User: The site I'm considering is chemically mixed. Along its helices lie basic residues (Arg123, Arg134, Arg136), several histidines and greasy Leu121 and Leu124, while Glu89, Glu92 and Glu132 add negative charge. A binder has to match charge in some places and grease in others, often a few residues apart. The target is a SpoIIAA-like protein from Hymenobacter, perhaps one domain of it, and the binder is a 63-residue minibinder.
Target sequence: MHSYLHHMADTHPSQFSNSVSTNASNFNFKNTAGGIKTDTRGYVRLTCYQSDPPSVARRELLDQVIAALQLTGWTKVLVDQRRQLPYSEQDEAWILLDWLPRAVTQSGYRHVAILPSSKHLVRLHTYHLQTEARARYRVVSRIFEEGEDAASAWLLT
Starting design: MKYRKLTPEELEEFKPAAYRMLYEAFKEGEWEEAKALFAYLKSIGMSNEDFLELLERIAEKLQ

Folding the sequences together gives this model.
């Protein structure tokens, strides 16, 4: 389902998201969990920081990925997890059961390149998300041990 | 919220990643991470038979 009815009304009420840019060419958000920027080549870049943020911050960060995709109309995301530390089972369950369905149904979340964490549990969580996203929603994703240049090149094909 | 258990086909695709992450944790002496990996793999549907196979491969590879 594509939610063209959701693109402006659902994701940036001015009362709740004053710290986030709503300009498509200049979308920029960050908090203690990470940062989001638009890349002029046509993909959203999510960077996960080396921190142990509260669940609220992580969930807000991921909701802003949806907002960025809605605002740009893009389908491509580069996820930089290289510095990401393990997060709770509750947060992983939320990502799989709540965030992922919304990312697919409320935005164009479709093509994902991932720079993997050095933490084995984070890598397994990412493999789990990759498996669910492909099986249930046909999201195409790849993990790039080779680095950012390979990931970006893949996204742009 | 609870994890969805993987189907047998999905588990077979997942096993190479599971093996590699467990092997690396053991090789590096990351015992707390290894324990967390075991708990996680069980929660998504990995059977005792799968664990025995993985552990045997890891033990053989380490020595």
């Amino acid at each position: 389902m594509h939610s063209y009815l959701h693109h402006m009304a659902d994701t940036h009420p001015s009362q709740f998201s004053n710290s986030v840019s709503t300009n498509a060419s200049n979308f920029n958000f960050k908090n203690t969990a990470g940062g989001i920027k638009t890349d002029t080549r046509g993909y959203v870049r999510l960077t996960c920081y080396q921190s142990d943020p509260p669940s609220v911050a992580r969930r807000e960060l991921l909701d802003q990925v949806i907002a960025a995709l809605q605002l740009t109309g893009w389908t491509k995301v580069l996820v930089d997890q290289r510095r990401q530390l393990p997060y709770s089972e509750q947060d992983e369950a939320w990502i799989l059961l709540d965030w992922l369905p919304r990312a697919v149904t409320q935005s164009g979340y479709r093509h994902v390149a991932i720079l993997p964490s050095s933490k084995h549990l984070v890598r397994l969580h990412t493999y789990h998300l990759q498996t669910e996203a492909r099986a249930r929603y046909r999201v195409v994703s790849r993990i790039f041990e080779e680095g950012e240049d390979a990931a970006s090149a893949w996204l742009l094909t | 919220m609870k994890y969805r258990k993987l189907t047998p086909e999905e588990l077979e695709e997942f096993k190479p990643a599971a093996y590699r992450m467990l092997y690396e944790a053991f090789k590096e002496g990351e015992w707390e991470e290894a324990k967390a990996l075991f708990a996680y793999l069980k929660s998504i549907g990995m059977s005792n038979e799968d664990f025995l196979e993985l552990l045997e491969r890891i033990a053989e590879k380490l020595q």
How should I read what follows?

Advisor: As computation throughout: the structures are modelled, and whether a substitution helps, hurts or leaves binding alone is also a computed judgment, with nothing measured. Each step changes the working design, which is replaced only when a variant is predicted to be better. The binder meets the target through its N-terminal loop and two helices.

User: Start in the binder's first helix. Does Glu24Arg strengthen or weaken the complex with the target?

Advisor: It weakens it, by a wide margin in the predictions, so Glu24 stays. In the working design, Glu24 packs against the target's His120. With arginine, the model settles on no reliable placement. A likely reason is charge: the substitution swaps a negative side chain for a positive one in a neighborhood that already holds the target's Arg123.

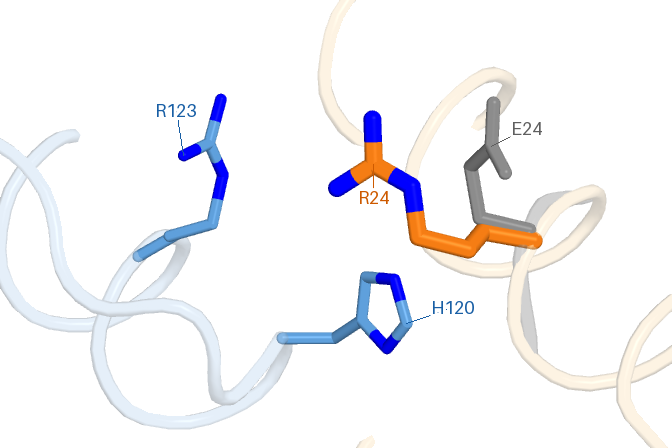
Close-up of Glu24Arg, with the old side chain in gray, the new one in orange and the target's His120 and Arg123 in blue. These views use one predicted model apiece and draw its polar contacts as dashes; the text goes by what most predictions agree on, which may be fewer bonds.

User: Next, three substitutions together: Arg4Gln in the N-terminal loop, with Glu10Lys and Ala25Phe in the first helix. Is this variant a weaker or stronger partner for the target?

Advisor: Much weaker, it appears from the predictions, and none of the three is kept. Arg4 forms a salt bridge with the target's Glu132, though it also sits near the like-charged Arg136. Glu10 and Ala25 have only marginal contact, with Ala135 and His120 respectively. The variant has no dependable modelled pose. Glutamine cannot supply arginine's positive charge, which may contribute, but the step cannot divide the blame among the three.

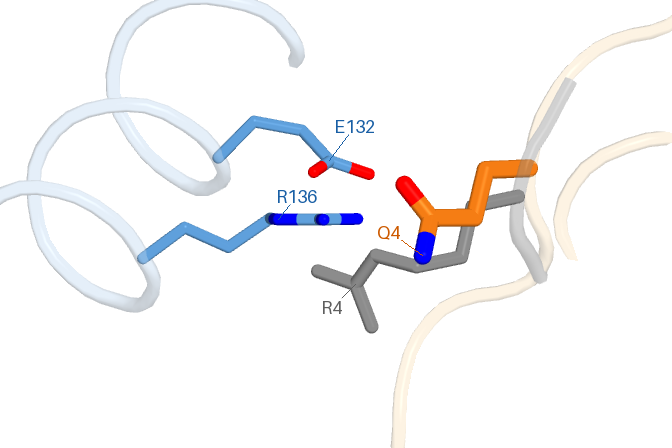
Close-up of Arg4Gln, with the target's Glu132 and Arg136.

User: Position 4 again, in other company: does Arg4His/Glu24Ile/Leu41Met weaken binding? Leu41 is in the second helix.

Advisor: Yes, it is predicted to, and severely, so the working design is unchanged. Arg4 has its salt bridge to the target's Glu132, Glu24 packs on His120, and Leu41 packs on Leu124. None of the replacements can be placed with confidence. Histidine is a less dependable positive charge than arginine, and isoleucine has no charge at all, so weaker electrostatics are a plausible factor. Which substitution matters most remains open.

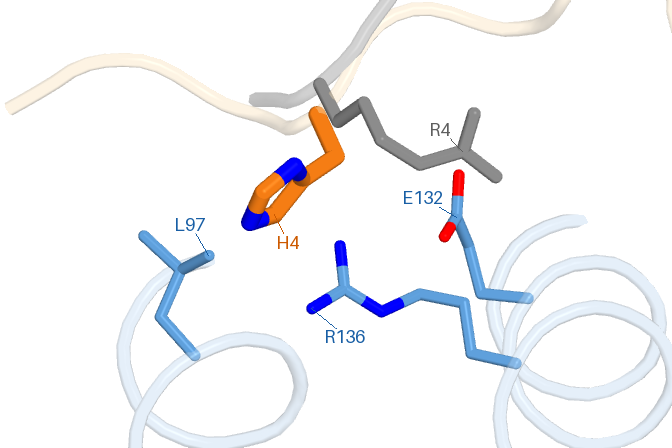
Close-up of Arg4His, with the target's Leu97, Glu132 and Arg136.

User: Now a single change in the middle of the first helix. Does Met21His strengthen or weaken the complex with the target?

Advisor: It strengthens it, and the predicted gain is large, so His21 enters the working design. Met21 packs on the target's His120, Arg123 and Leu124. His21 keeps all of that packing and adds a hydrogen bond to His120. Nearby, the binder's Glu33 loses its hydrogen bond to His120 while Glu28 gains one. The probable advantage is that histidine offers both a flat ring for packing and polar atoms for hydrogen bonding.

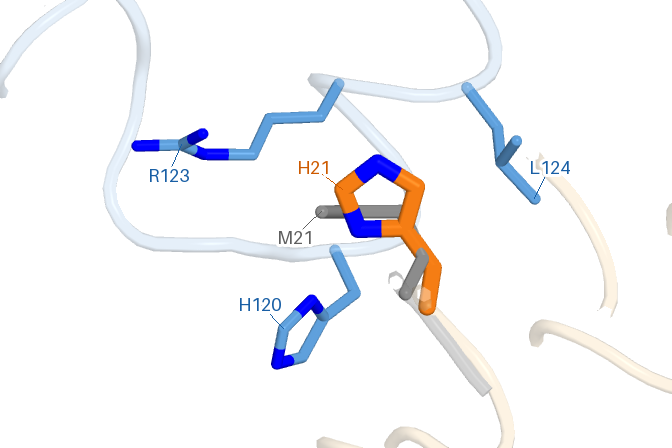
Close-up of Met21His, with the target's His120, Arg123 and Leu124.

User: With His21 in place, take Ala25Ser, one turn further along that helix. Is the variant a weaker or stronger partner for the target?

Advisor: Weaker, it appears from the predictions, so Ala25 stays for now. Both alanine and serine only graze the target's His120. The one other recorded change is in the loop, where the binder's Leu6 no longer packs on His128. That lost greasy contact may matter, but the contacts don't show how a serine at position 25 would cause it.

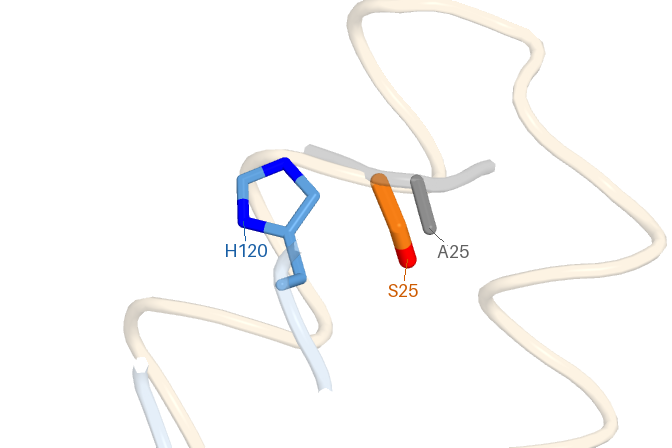
Close-up of Ala25Ser, with the target's His120.

User: Another combination: does Tyr3Trp/Ala18Phe/Glu24Ser weaken binding? Tyr3 is in the N-terminal loop, the other two in the first helix.

Advisor: Yes, it is expected to, by a large margin, and all three are dropped. Tyr3 hydrogen-bonds to the target's Glu92 and His128 and packs on Glu92 and Ala93. Ala18 merely brushes Leu124, and Glu24 packs on His120. The variant yields no trustworthy pose. Two of the substitutions add bulk and the third removes a charge, so several explanations are possible and none is isolated.

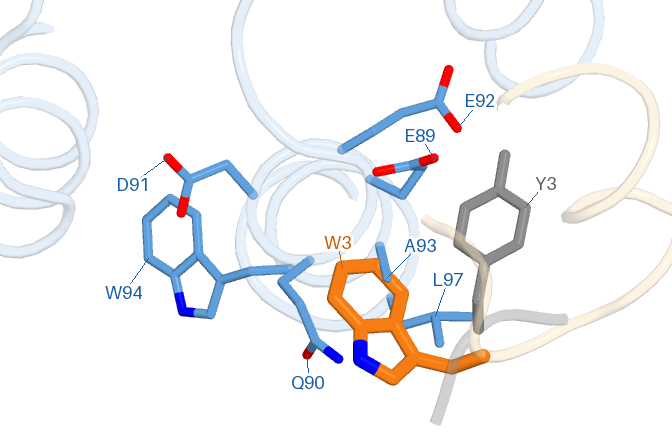
Close-up of Tyr3Trp, with the target's Glu89, Gln90, Asp91, Glu92, Ala93, Trp94 and Leu97.

User: Then Tyr3Arg/Ala25Ser/Leu37Met, where Leu37 is in the second helix. Does this strengthen or weaken the complex with the target?

Advisor: It strengthens it, according to the predictions, and all three are carried forward. Arg3 replaces tyrosine's contacts with salt bridges to the target's Glu89 and Glu92, a natural match of opposite charges. Met37 packs on His120, Leu121 and Leu124, just as Leu37 does. Ser25 still barely reaches His120. Elsewhere, the binder's Arg20 gains a salt bridge to Glu145. Since Ala25Ser alone is predicted to weaken binding, the gain probably comes from the other two or from the combination, but they are not separated.

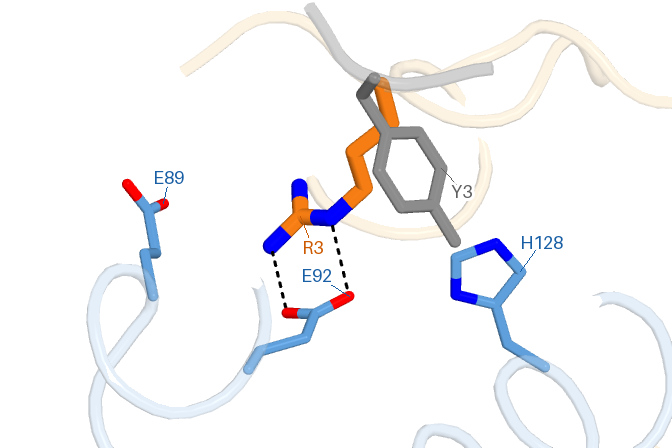
Close-up of Tyr3Arg, with the target's Glu89, Glu92 and His128.

User: That brings up Arg20, in the first helix. Is the Arg20Glu variant a weaker or stronger partner for the target?

Advisor: Apparently neither: the prediction is about level, and Arg20 stays. Arg20 has a salt bridge with the target's Glu145 but lies close to Arg123, which carries the same charge. Glu20 makes no steady contact with the target. Losing an attraction and a repulsion together may roughly cancel out.

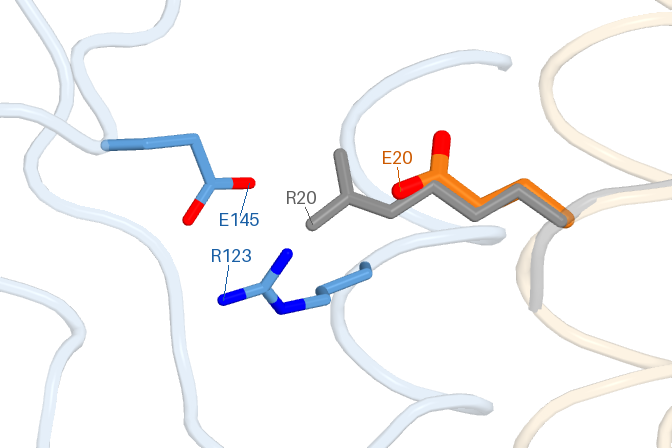
Close-up of Arg20Glu, with the target's Arg123 and Glu145.

User: Near the start of the same helix, does Phe14Tyr weaken binding?

Advisor: Yes, the predictions say it does, so Phe14 remains. Phenylalanine packs on the target's Leu124, Tyr127 and His128. Tyrosine keeps that packing and adds a hydrogen bond to the backbone of Leu124, while the binder's Tyr40 loses its packing on Glu92. The direct contacts therefore don't explain the drop. One possibility is that the added hydroxyl is poorly suited to a mostly greasy spot.

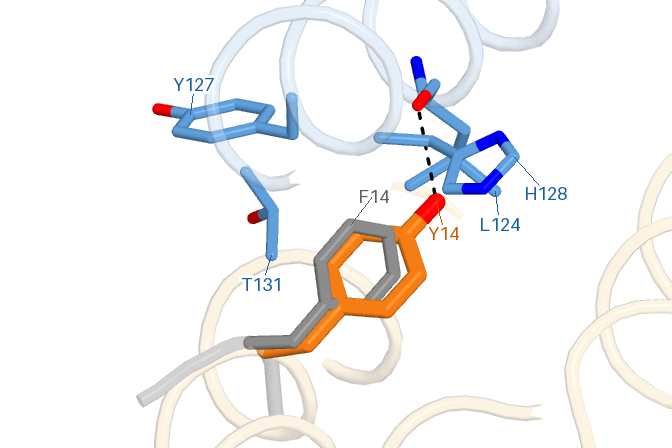
Close-up of Phe14Tyr, with the target's Leu124, Tyr127, His128 and Thr131.

User: And its neighbor: does Glu13Trp strengthen or weaken the complex with the target?

Advisor: It weakens it, with a large predicted loss, so Glu13 is retained. Glu13 forms a salt bridge with the target's Arg134. Trp13 gives that up and only skims Gln130 and Thr131. The simplest inference is that a large, uncharged ring cannot replace the charge pairing.

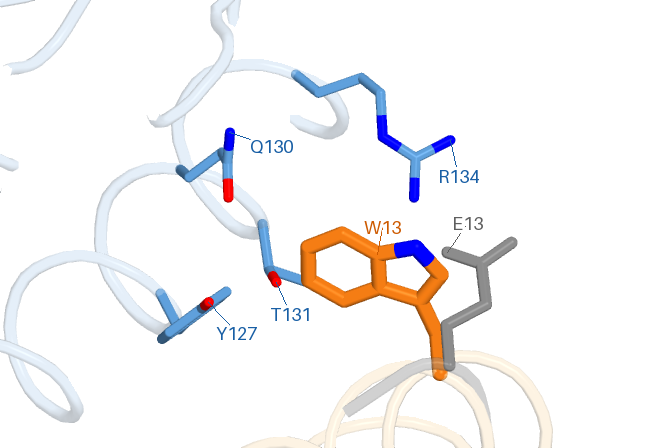
Close-up of Glu13Trp, with the target's Tyr127, Gln130, Thr131 and Arg134.

User: Over to the second helix. Is the Tyr40Leu variant a weaker or stronger partner for the target?

Advisor: Stronger, it appears from the predictions, and Leu40 joins the working design. Tyr40 hydrogen-bonds to the target's Glu92 and His128 and packs on Glu92, Leu124, His125 and His128. Leu40 loses both hydrogen bonds and the Glu92 contact but still packs on the other three. Elsewhere, the binder's Met1 now packs on Glu92 and Arg3 on His128. Perhaps a compact greasy side chain fits here better than a bulky ring.

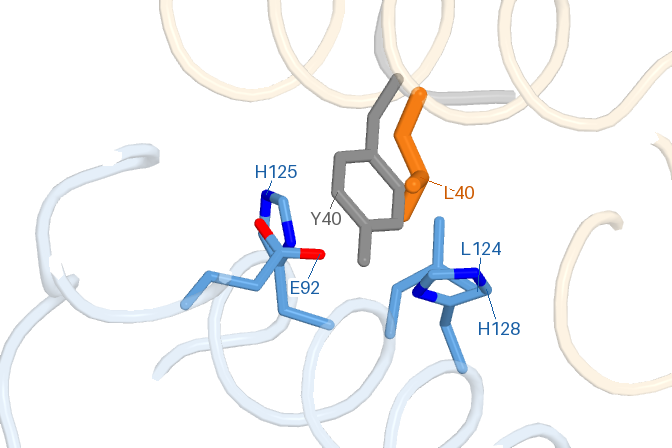
Close-up of Tyr40Leu, with the target's Glu92, Leu124, His125 and His128.

User: Back to the loop and first helix together: does Arg3Tyr/Arg4Phe/Phe14Met weaken binding?

Advisor: Yes, and heavily, by prediction, so the working design stands. Arg3 has salt bridges to the target's Glu89 and Glu92, while Tyr3 finds no steady contact. Arg4 has its salt bridge to Glu132, whereas Phe4 packs on Ala93, Leu96 and Leu97 instead. Met14 packs on the same residues as Phe14. The loss of two positive charges facing acidic residues is a reasonable suspect, though the substitutions are not tested separately here.

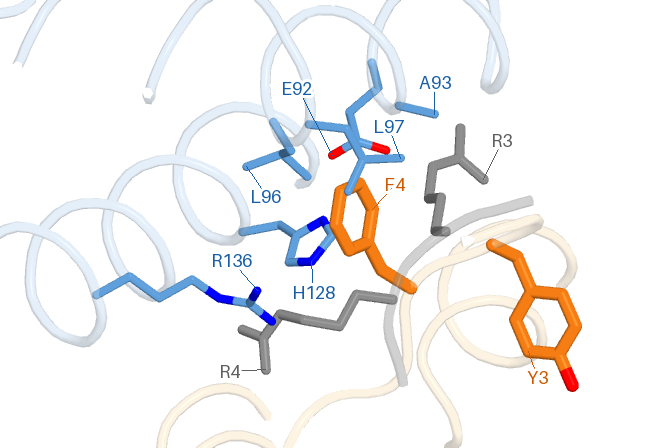
Close-up of Arg3Tyr and Arg4Phe, with the target's Glu92, Ala93, Leu96, Leu97, His128 and Arg136.

User: What about a gentler change at position 20: does Arg20Lys strengthen or weaken the complex with the target?

Advisor: It does neither, as far as the predictions can tell, and Arg20 is kept. Lysine reproduces arginine's situation: a salt bridge with the target's Glu145 and an uncomfortable closeness to Arg123. With the same charge and the same contacts, a level result is unsurprising.

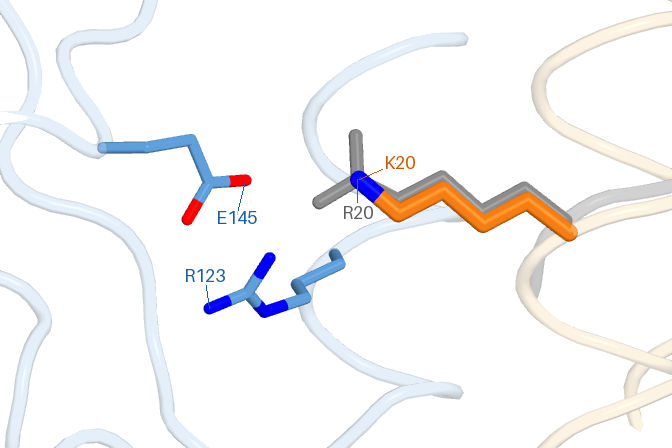
Close-up of Arg20Lys, with the target's Arg123 and Glu145.

User: Position 40 now holds leucine. Is the Leu40Phe variant a weaker or stronger partner for the target?

Advisor: Weaker, it appears from the modelling, so Leu40 stays. Phe40 packs on the same target residues, Leu124, His125 and His128. The binder's Glu28 gains a hydrogen bond to His120, but Leu6 loses its packing on Thr131. As both side chains are greasy, size is the likelier issue, with the larger ring fitting less well.

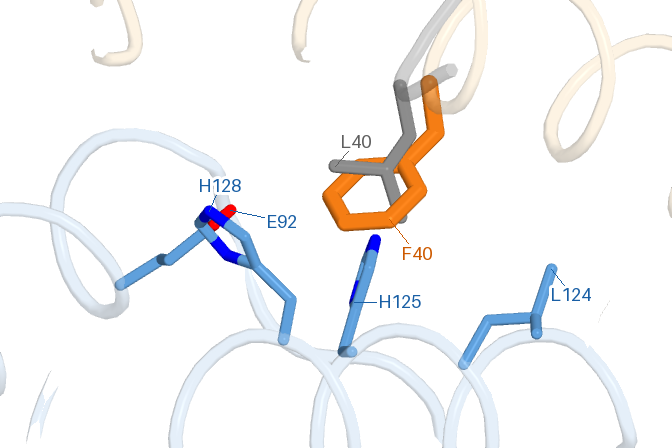
Close-up of Leu40Phe, with the target's Glu92, Leu124, His125 and His128.

User: Back at position 24, does Glu24Pro weaken binding?

Advisor: No, predicted binding looks unaffected, and Glu24 is kept. Proline still packs on the target's His120, which may be why little changes. The binder's Arg20 loses both its salt bridge to Glu145 and its closeness to Arg123, in keeping with the level results at position 20. Proline often disturbs helices, so the result deserves some caution.

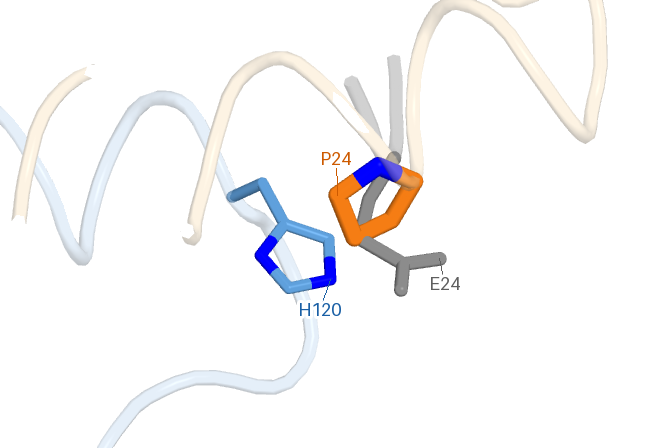
Close-up of Glu24Pro, with the target's His120.

User: In the loop, does Leu6Gln strengthen or weaken the complex with the target?

Advisor: It weakens it, and the predicted drop is large, so Leu6 remains. Leu6 packs on the target's Thr131. Gln6 trades that for a hydrogen bond to Glu132, while the binder's Met1 loses its contacts with Glu89, Glu92 and Ala93 and shifts to Leu97. A polar side chain seems a poor substitute for a greasy one here, and the start of the loop appears to move with it.

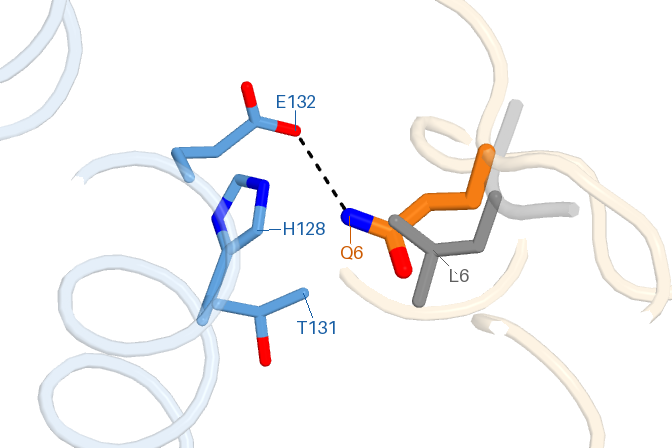
Close-up of Leu6Gln, with the target's His128, Thr131 and Glu132.

User: One more combination: is Glu24Pro/Glu33Phe/Leu40Trp a weaker or stronger partner for the target? Glu33 is in the second helix.

Advisor: Much weaker, it appears from the predictions, and nothing is carried forward. Glu24 packs on the target's His120, Glu33 on Leu121, and Leu40 on Leu124, His125 and His128. The variant gives no reliable pose. As Glu24Pro alone is predicted to be neutral, suspicion falls on the other two or on the combination. Tryptophan's bulk at position 40 fits the pattern seen with the other rings.

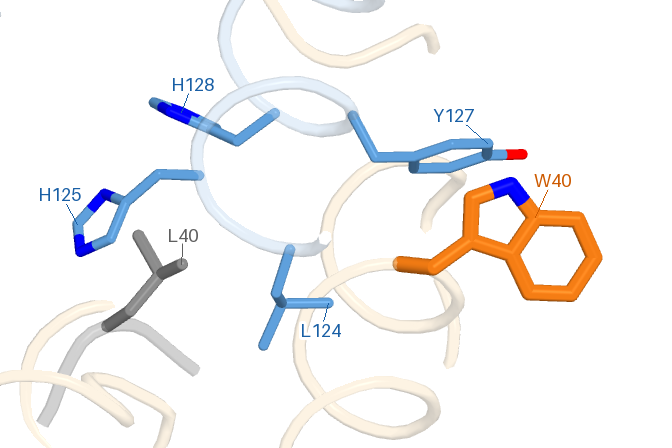
Close-up of Leu40Trp, with the target's Leu124, His125, Tyr127 and His128.

User: Where does that leave the working design?

Advisor: The best design overall carries Tyr3Arg, Met21His, Ala25Ser, Leu37Met and Tyr40Leu. It is predicted to bind far more strongly than the start, and its interface is modelled with confidence.
Final design: MKRRKLTPEELEEFKPAAYRHLYESFKEGEWEEAKAMFALLKSIGMSNEDFLELLERIAEKLQ

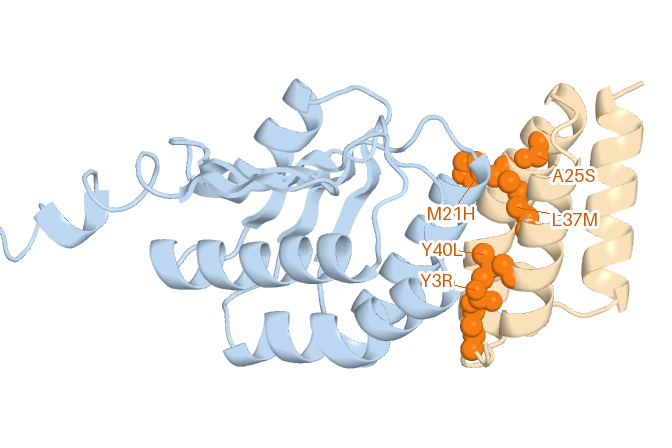
The whole final complex, with the target in pale blue, the binder in pale orange and the side chains that differ from the start as orange spheres.

User: So what does this target want from a binder?

Advisor: The predictions favor charge at the edges and compact grease between. In the loop, they favor arginine at position 3, facing the target's Glu89 and Glu92, and arginine at position 4, facing Glu132, although both were changed only in combinations. Leucine at position 6 should stay greasy. In the first helix, glutamate at position 13 suits Arg134, phenylalanine at 14 is preferred to tyrosine, and histidine at 21 suits His120 and its surroundings. In the second helix, position 40 favors leucine over aromatic rings, while methionine at 37 is compatible with a good interface but unproven alone.

Position 20 looks tolerant. At 24, glutamate and proline look equivalent, but arginine is best avoided. Serine at 25 is present in the best design, yet looks unfavorable alone in an earlier background. Above all, avoid giving up a well-placed charge for bulk, and don't assume that an extra hydrogen bond means stronger binding: the predictions at positions 6, 14 and 40 all argue against that shortcut.